# Reshaping a nanobody against a ribbon-helix-helix protein

The starting design was a nanobody (VHH) modelled against the helices and C-terminal tail of a ribbon-helix-helix domain-containing protein from Alphaproteobacteria.

Target sequence: MLKKHSIIIAGHASSITMEPAFWDELKKISERDGVSINQLVSVIDTDRDGNLSSAIRLFVLNDLKKRLAAD

Starting nanobody: QVQLVETGGGLVQPGGSLRLSCTASGFTFGVYEMHWVRQAPGKGLEWLSSIYGNAGYISYADSVKGRFTISRDNAKNTLYLQMNSLQPDDTAVYFCARSSIVGTGGKLKYWGQGTQVTVSS

In silico complex, binder last:
């Protein structure tokens, strides 16, 4: 199920539609790394190749893969 | 603009230790996977280690496992490599590198200029 999430990108109010499973993982990563959700999304948005929701999902997927492979 | 600057290289005797630093600027340091890579004289690049997250997910090449320790201080935008039990074949230029994408899973796109480590008997 997709949910709309309010965010601020480059000082502008914006929103992202995303499945709770991905959004909840993004929040956990933000807390782990000591960055706000807005800052994390802003960095992903600046660096993205493709649309923002897909970039966030790939970021989350790659984080999970690294956690499984970590020494 | 992304900048990475390595320091701490030098001349050391076999069995000695050095600590390398890599100071980062121009990007949000703590959300990118960071790497150490070296190049021995006349050789190709050898990946050594990576760290992702706030000191959470660390990997080492077999050649340095147990002797080298990667760490980061996100508040200081600095990546470290503690190198112990250095031998002559550790002689190389050491580079820090940043992932091409935020997080992990990218290629190594941004590189420092490198710092020379020389281990001489």

All structures and effects described here came from computation, and none was measured in an experiment. Residues are numbered sequentially along each chain, not by an antibody scheme.

In CDR1, Thr28, Val31 and Tyr32 covered a hydrophobic patch formed by target Val35, Leu40 and Val43, while Glu33 paired with target Lys66. In CDR2, Tyr52 and Tyr57 lay among target Arg32, Asp63, Lys66 and Arg67. CDR3 set Val102 against target Val43, Ile44 and Phe59, and framework Lys65 formed a salt bridge with the target's last residue, Asp71.

## The edge of CDR2 and the hydrophobic patch

Round 1 put tyrosine in place of Ile58, a CDR2 residue that only grazed target Asp71. Predicted binding was stronger, and this became the working design, the base for further substitutions. Tyr58 made no consistent contact with the target, so the contacts did not explain the gain.

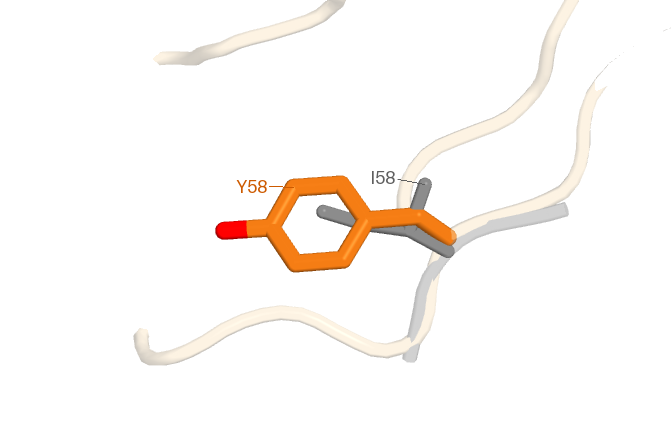
Tyrosine (orange) in place of Ile58 (gray), with no target residue (blue in the close-ups) near enough to be drawn. Only one of the repeated predictions is pictured each time, with dashes for its possible hydrogen bonds; some don't hold up in repeat predictions, and the text doesn't count them.

Round 2 combined isoleucine in place of Asn54, whose backbone hydrogen-bonded to target Asp33, with glycine in place of Val102, which rested on target Val43, Ile44 and Phe59. Predicted binding weakened, and both were dropped. Ile54 lay against target Asp33, but Gly102 hardly reached the target, and binder Tyr32 lost its hydrogen bond to target Asp47. Uncovering the hydrophobic patch was a plausible cause, though the substitutions were not tested separately.

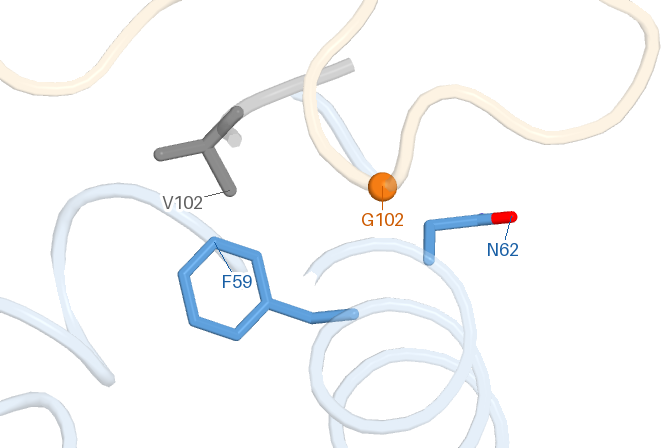
Glycine in place of Val102 near target Phe59 and Asn62, with the old binder laid onto the new pose.

## The CDR2 tyrosines and the CDR3 tip

In round 3, tryptophan went in place of Tyr57, which leaned on target Arg32, Arg67 and Ala70. The result was weaker predicted binding, so tyrosine stayed. Tryptophan touched the same residues, leaving no clear explanation in the contacts; perhaps the larger ring fitted less well between the arginines.

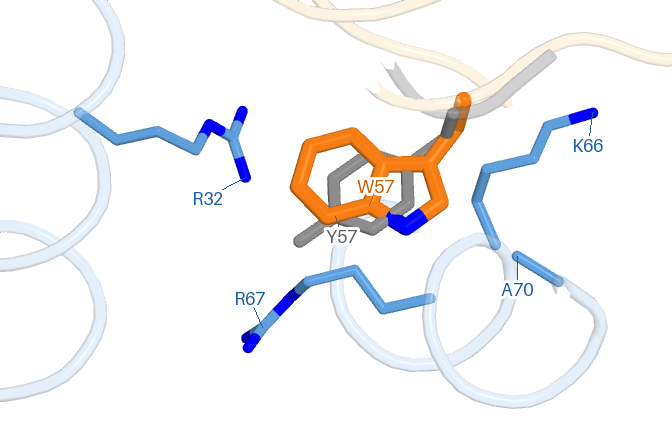
Tryptophan in place of Tyr57, beside target Arg32, Lys66, Arg67 and Ala70.

Round 4 tried arginine in place of Tyr52 and isoleucine in place of Thr104 in CDR3. Tyr52 had hydrogen-bonded to target Asp63, the Thr104 backbone to target Asn62, and both residues had touched target Lys66. Predicted binding was far weaker, and neither was kept. The complex could not be modelled reliably. Arginine might seem a natural partner for target Asp63, but neighbouring Arg32 and Lys66 could have repelled it.

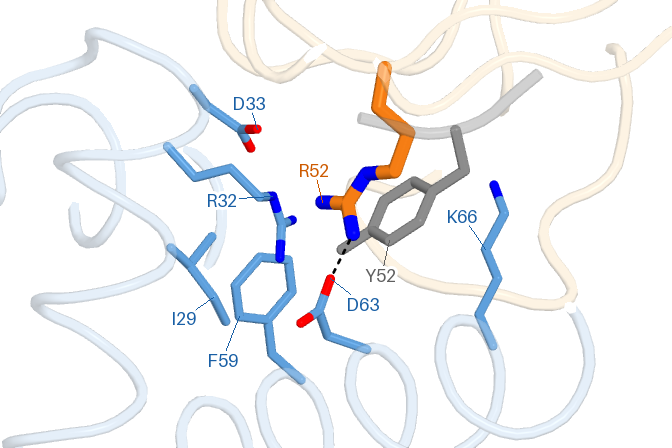
Arginine in place of Tyr52, with target residues including Arg32, Asp63 and Lys66.

Round 5 introduced arginine in place of Ser59, a CDR2 residue just brushing target Lys66, and isoleucine in place of Val102, on target Val43, Ile44 and Phe59. Predicted binding grew stronger, and both entered the working design. Arg59 stretched along target Ala69, Ala70 and Asp71. Ile102 met target Leu58 and made a backbone hydrogen bond to target Asn62, while binder Ile101 took up target Val43. The gain could have come from covering the tail, reseating CDR3, or both.

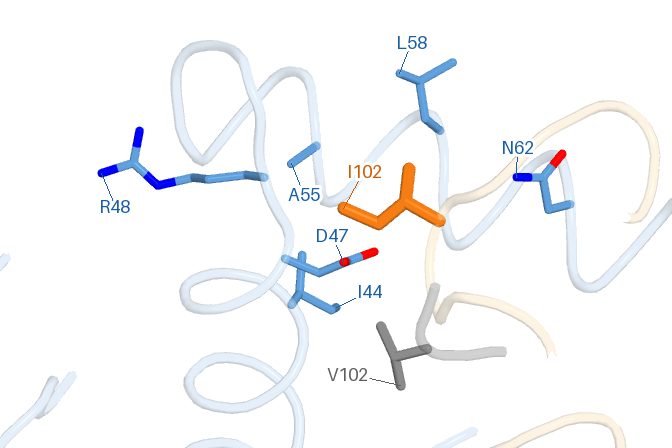
Isoleucine in place of Val102 near target Ile44, Ala55, Leu58 and Asn62, with the old binder laid onto the new pose.

Round 6 placed serine in place of Tyr52 and glycine in place of Ser99. Tyr52 had hydrogen-bonded to target Arg32 and Asp63, whereas Ser99 in CDR3 only skimmed target Lys66. The variant was set aside with far weaker predicted binding, and no dependable arrangement emerged. Serine kept a hydroxyl but probably lacked the ring's reach and packing surface, and glycine may also have loosened CDR3.

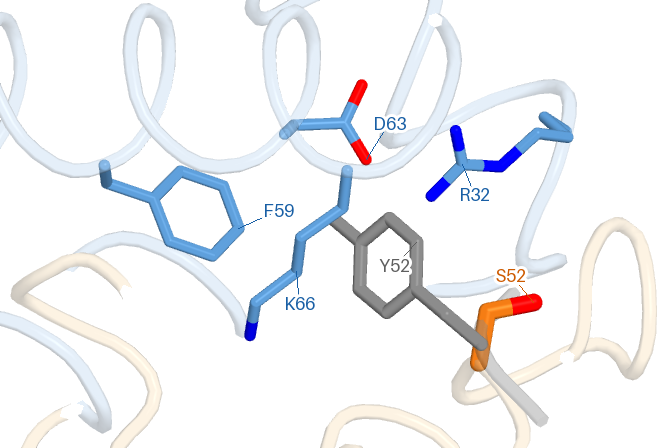
Serine in place of Tyr52, facing target Arg32, Phe59, Asp63 and Lys66.

Round 7 paired histidine in place of Gly30, a CDR1 residue at the fringe of target Asp33, with threonine in place of Tyr57, which lay on target Arg32, Arg67 and Ala70. Predicted binding became much weaker, and the working design stood. The nanobody's placement was uncertain. A short, branched threonine may have been unable to cover the ring's surface, although histidine could have contributed too.

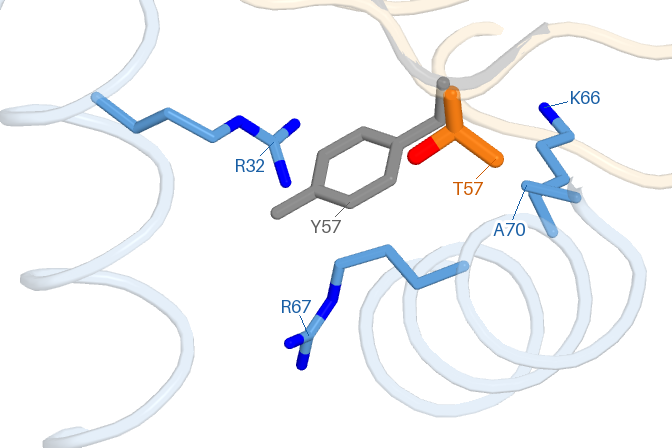
Threonine in place of Tyr57, laid onto the earlier pose beside target Arg32, Lys66, Arg67 and Ala70.

## The target's last helix and tail

Round 8 tested arginine in place of Tyr52, the partner of target Arg32 and Asp63, with serine in place of Arg59, which ran along target Ala69 to Asp71. Far weaker predicted binding ruled the pair out, and there was no trustworthy model of its contacts. Earlier designs had docked with Ser59, which cast suspicion on Arg52 without isolating it.

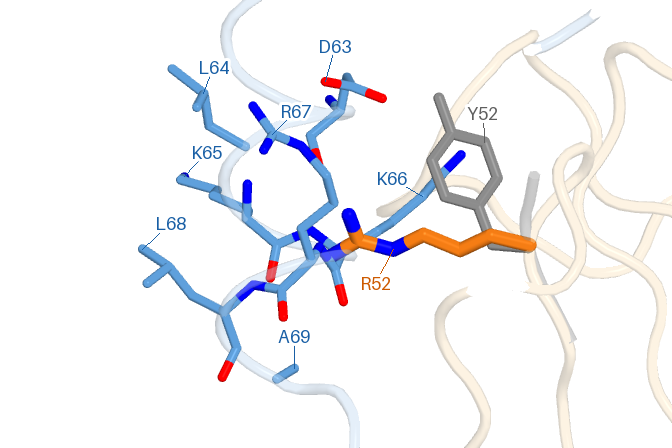
Arginine in place of Tyr52, laid onto the earlier pose near target Asp63 through Ala69.

In round 9, glutamine went in place of Arg59, on the target's tail, and valine in place of Ser99, in marginal contact with target Lys66. Predicted binding was much weaker, and both were discarded. Gln59 hydrogen-bonded to the backbone of target Ala69 but lacked arginine's broad packing, and binder Lys65 lost its salt bridge to target Asp71. A looser hold on the tail was one possible cause, and strain from valine in CDR3 another.

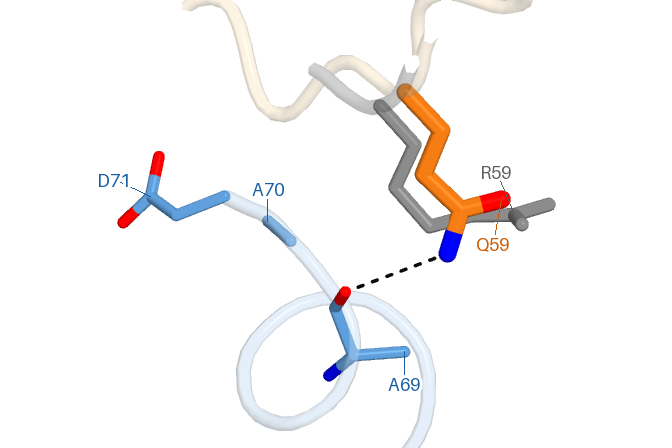
Glutamine in place of Arg59, beside target Ala69, Ala70 and Asp71.

Round 10 brought arginine in place of Tyr52, which bonded to target Arg32 and Asp63, and lysine in place of Tyr58, whose backbone by now hydrogen-bonded to that of target Asp71. Predicted binding came out far weaker, so both tyrosines remained. The variant found no convincing position on the target. Every pairing containing Arg52 had now fared this way, suggesting that positive charge was a poor replacement for that ring.

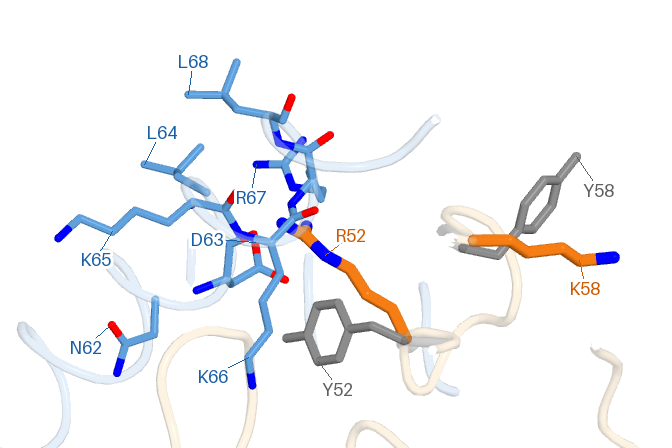
Arginine in place of Tyr52 and lysine in place of Tyr58, laid onto the earlier pose near target Asn62 through Leu68.

Round 11 put tryptophan in place of Tyr57 in the current working design, where the tyrosine still touched target Arg32, Arg67 and Ala70. Predicted binding was far weaker, and the substitution was rejected. Tryptophan kept those contacts, but binder Tyr52 lost its hydrogen bonds to target Arg32 and Asp63. The bulkier ring seemed to fit poorly, here at a neighbour's expense.

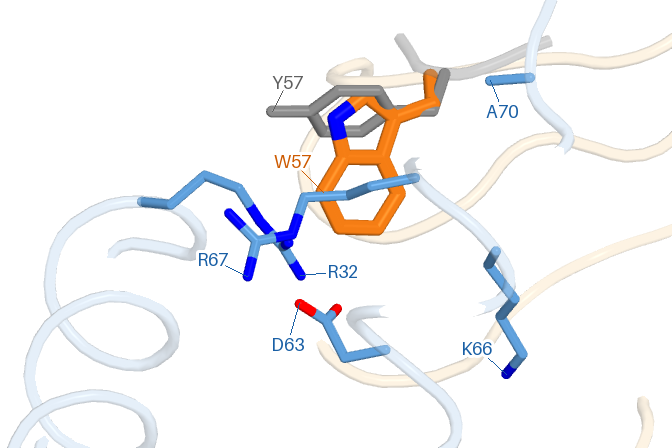
Tryptophan in place of Tyr57, among target Arg32, Asp63, Lys66, Arg67 and Ala70.

Round 12 combined aspartate in place of Gly53, lightly touching target Arg32 and Asp33, with phenylalanine in place of Tyr57, on target Arg32, Arg67 and Ala70. The pair gave much weaker predicted binding and was not retained. Its contacts could not be assigned with confidence. Aspartate may have crowded CDR2 or repelled target Asp33, so the value of the tyrosine hydroxyl remained unsettled.

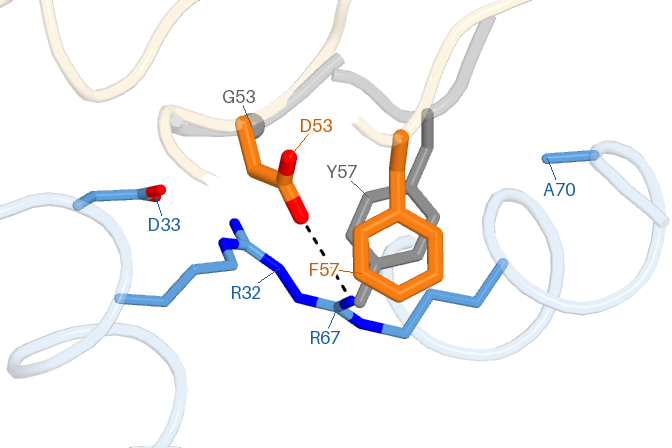
Phenylalanine in place of Tyr57 and aspartate in place of Gly53, near target Arg32, Asp33, Arg67 and Ala70.

Round 13 made a single substitution, leucine in place of Arg59, which lay along target Ala69, Ala70 and Asp71. Predicted binding was far weaker, and arginine stayed. No reliable complex emerged. The acidic end of the target probably suited a long, positively charged side chain better than a branched hydrocarbon.

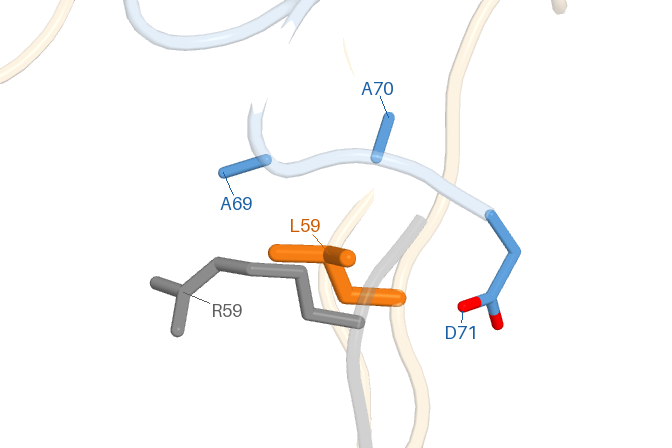
Leucine in place of Arg59, beside target Ala69, Ala70 and Asp71.

## Around target Arg32 and Asp71

Round 14 tried serine in place of Gly53, which sat just within reach of target Arg32 and Asp33. Predicted binding weakened, and glycine was retained. Ser53 had gained a hydrogen bond to target Arg32, and binder Glu33 a salt bridge to target Lys66, so the contacts did not account for the loss. The loop may have needed glycine's small size or backbone freedom.

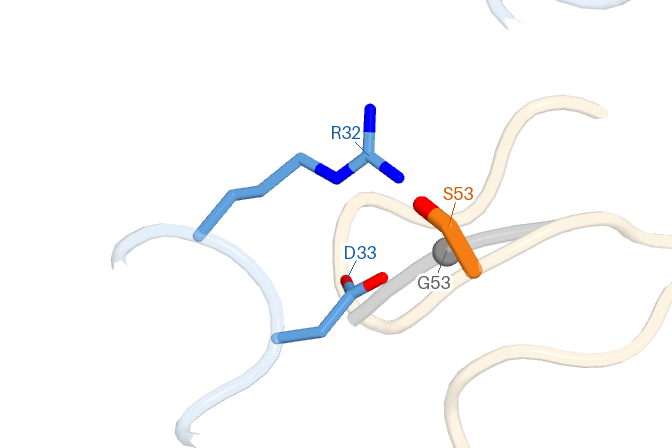
Serine in place of Gly53, next to target Arg32 and Asp33.

Round 15 used lysine in place of Arg59, on the target's tail, and asparagine in place of Gly103, a CDR3 residue grazing target Asn62. With weaker predicted binding, neither was carried forward. Lys59 touched target Asp71 but neither alanine, Asn103 stayed peripheral, and binder Tyr52 lost its hydrogen bond to target Arg32. Charge alone may not have replaced arginine's flat guanidinium group, though asparagine could have shared the blame.

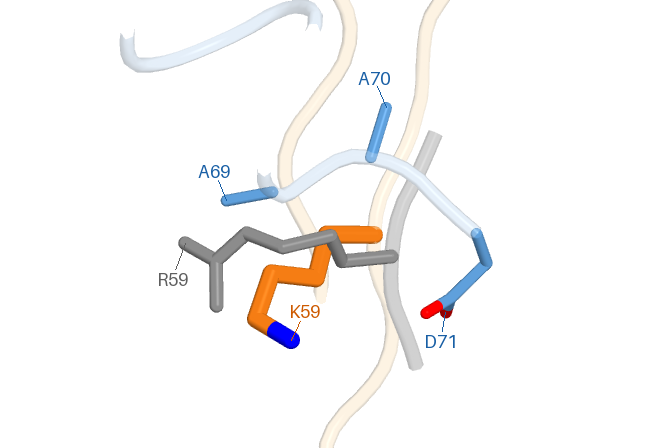
Lysine in place of Arg59, beside target Ala69, Ala70 and Asp71.

## Across CDR1 and CDR2

Round 16 put methionine in place of Thr28, then only skimming target Gln39 and Val43, and proline in place of Asn54, which hydrogen-bonded to target Arg32 and Asp33. Predicted binding was stronger, and the working design took both. Met28 spread over target Val35, Gln39 and Val43, while Pro54 nestled against target Arg32 and Asp33. Methionine's hydrophobic reach, a loop stiffened by proline, or both may have outweighed the lost hydrogen bonds.

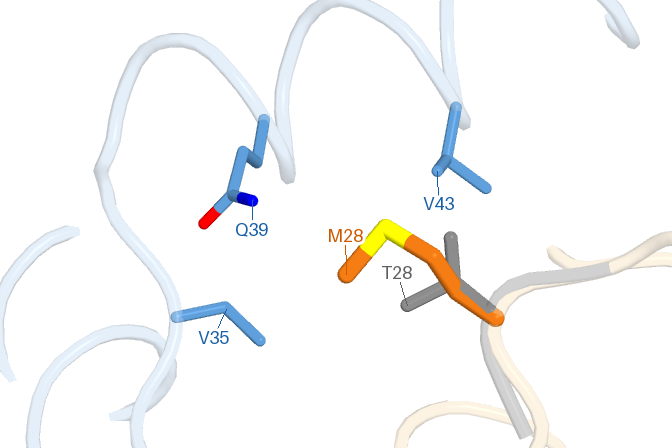
Methionine in place of Thr28, with target Val35, Gln39 and Val43.

Round 17 tested threonine in place of Tyr57, now resting on target Arg67 and Ala70, and lysine in place of Tyr58, linked backbone to backbone with target Asp71. Predicted binding turned far weaker, and both were dropped. Thr57 reached only target Ala70, Lys58 lost the backbone bond, and binder Tyr52 let go of target Arg32. Together the tyrosines had probably helped to seat CDR2.

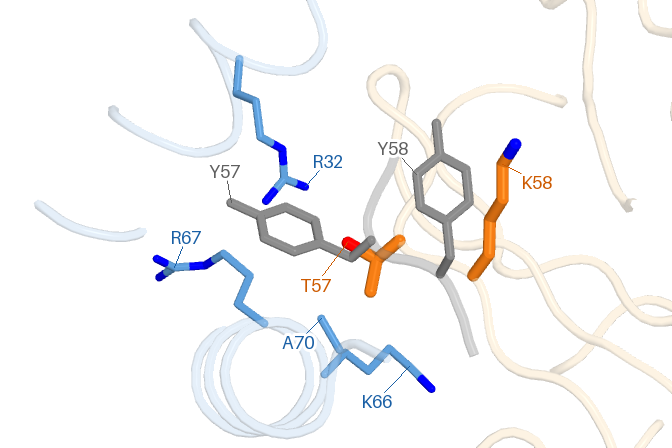
Threonine in place of Tyr57 and lysine in place of Tyr58, near target Arg32, Lys66, Arg67 and Ala70.

In round 18, arginine went in place of binder Tyr32, which lay against target Val43. Predicted binding was essentially unchanged, and the working design kept tyrosine. The arginine formed a salt bridge with target Asp47, but binder Tyr52 lost its hold on target Arg32. The gains and losses may have cancelled.

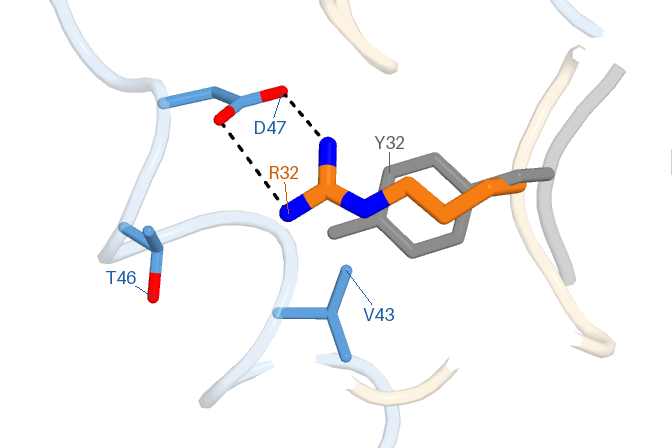
Arginine in place of binder Tyr32, near target Val43, Thr46 and Asp47.

## The whole interface

The best design came from round 16, with far stronger predicted binding than the start and a confidently modelled interface. It carried Met28, Pro54, Tyr58, Arg59 and Ile102.

Final nanobody: QVQLVETGGGLVQPGGSLRLSCTASGFMFGVYEMHWVRQAPGKGLEWLSSIYGPAGYYRYADSVKGRFTISRDNAKNTLYLQMNSLQPDDTAVYFCARSSIIGTGGKLKYWGQGTQVTVSS

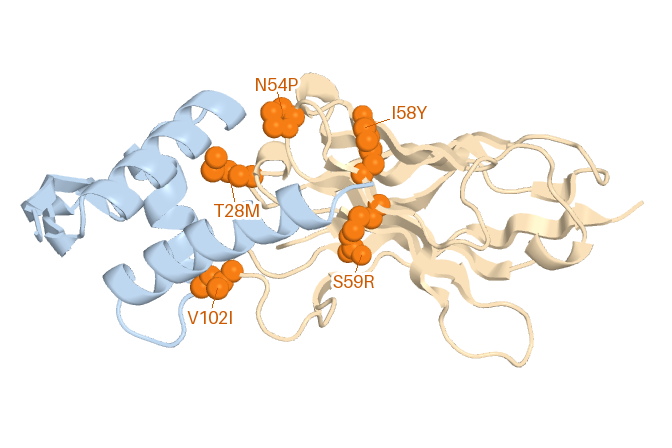
The final complex, with the target pale blue, the binder pale orange and side chains that differ from the start as orange spheres.

The predictions favored a binder anchored by CDR2. Tyrosine at 52 bridged target Arg32 and Asp63, and tyrosine at 57 covered target Arg67 and Ala70. Along the target's tail, they favored tyrosine at 58 and a long, charged arginine at 59, with framework Lys65 paired to target Asp71.

On the target's hydrophobic surface, the predictions favored sizeable nonpolar side chains: Met28 over target Val35 and Val43, Ile101 on target Val43, Ile44 and Phe59, and Ile102 against target Ala55 and Leu58. Glycine at 53 and proline at 54 suited the bend beside target Asp33, although Met28, Pro54 and Ile102 were never tested alone.

The clearest things to avoid were tryptophan at 57, leucine at 59 and serine at 53, each of which weakened predicted binding by itself. Paired substitutions also argued against removing the rings at 52 and 57 or shrinking position 102 to glycine. A new hydrogen bond or salt bridge was no guarantee of a predicted gain, especially when the contacts of Tyr52 suffered.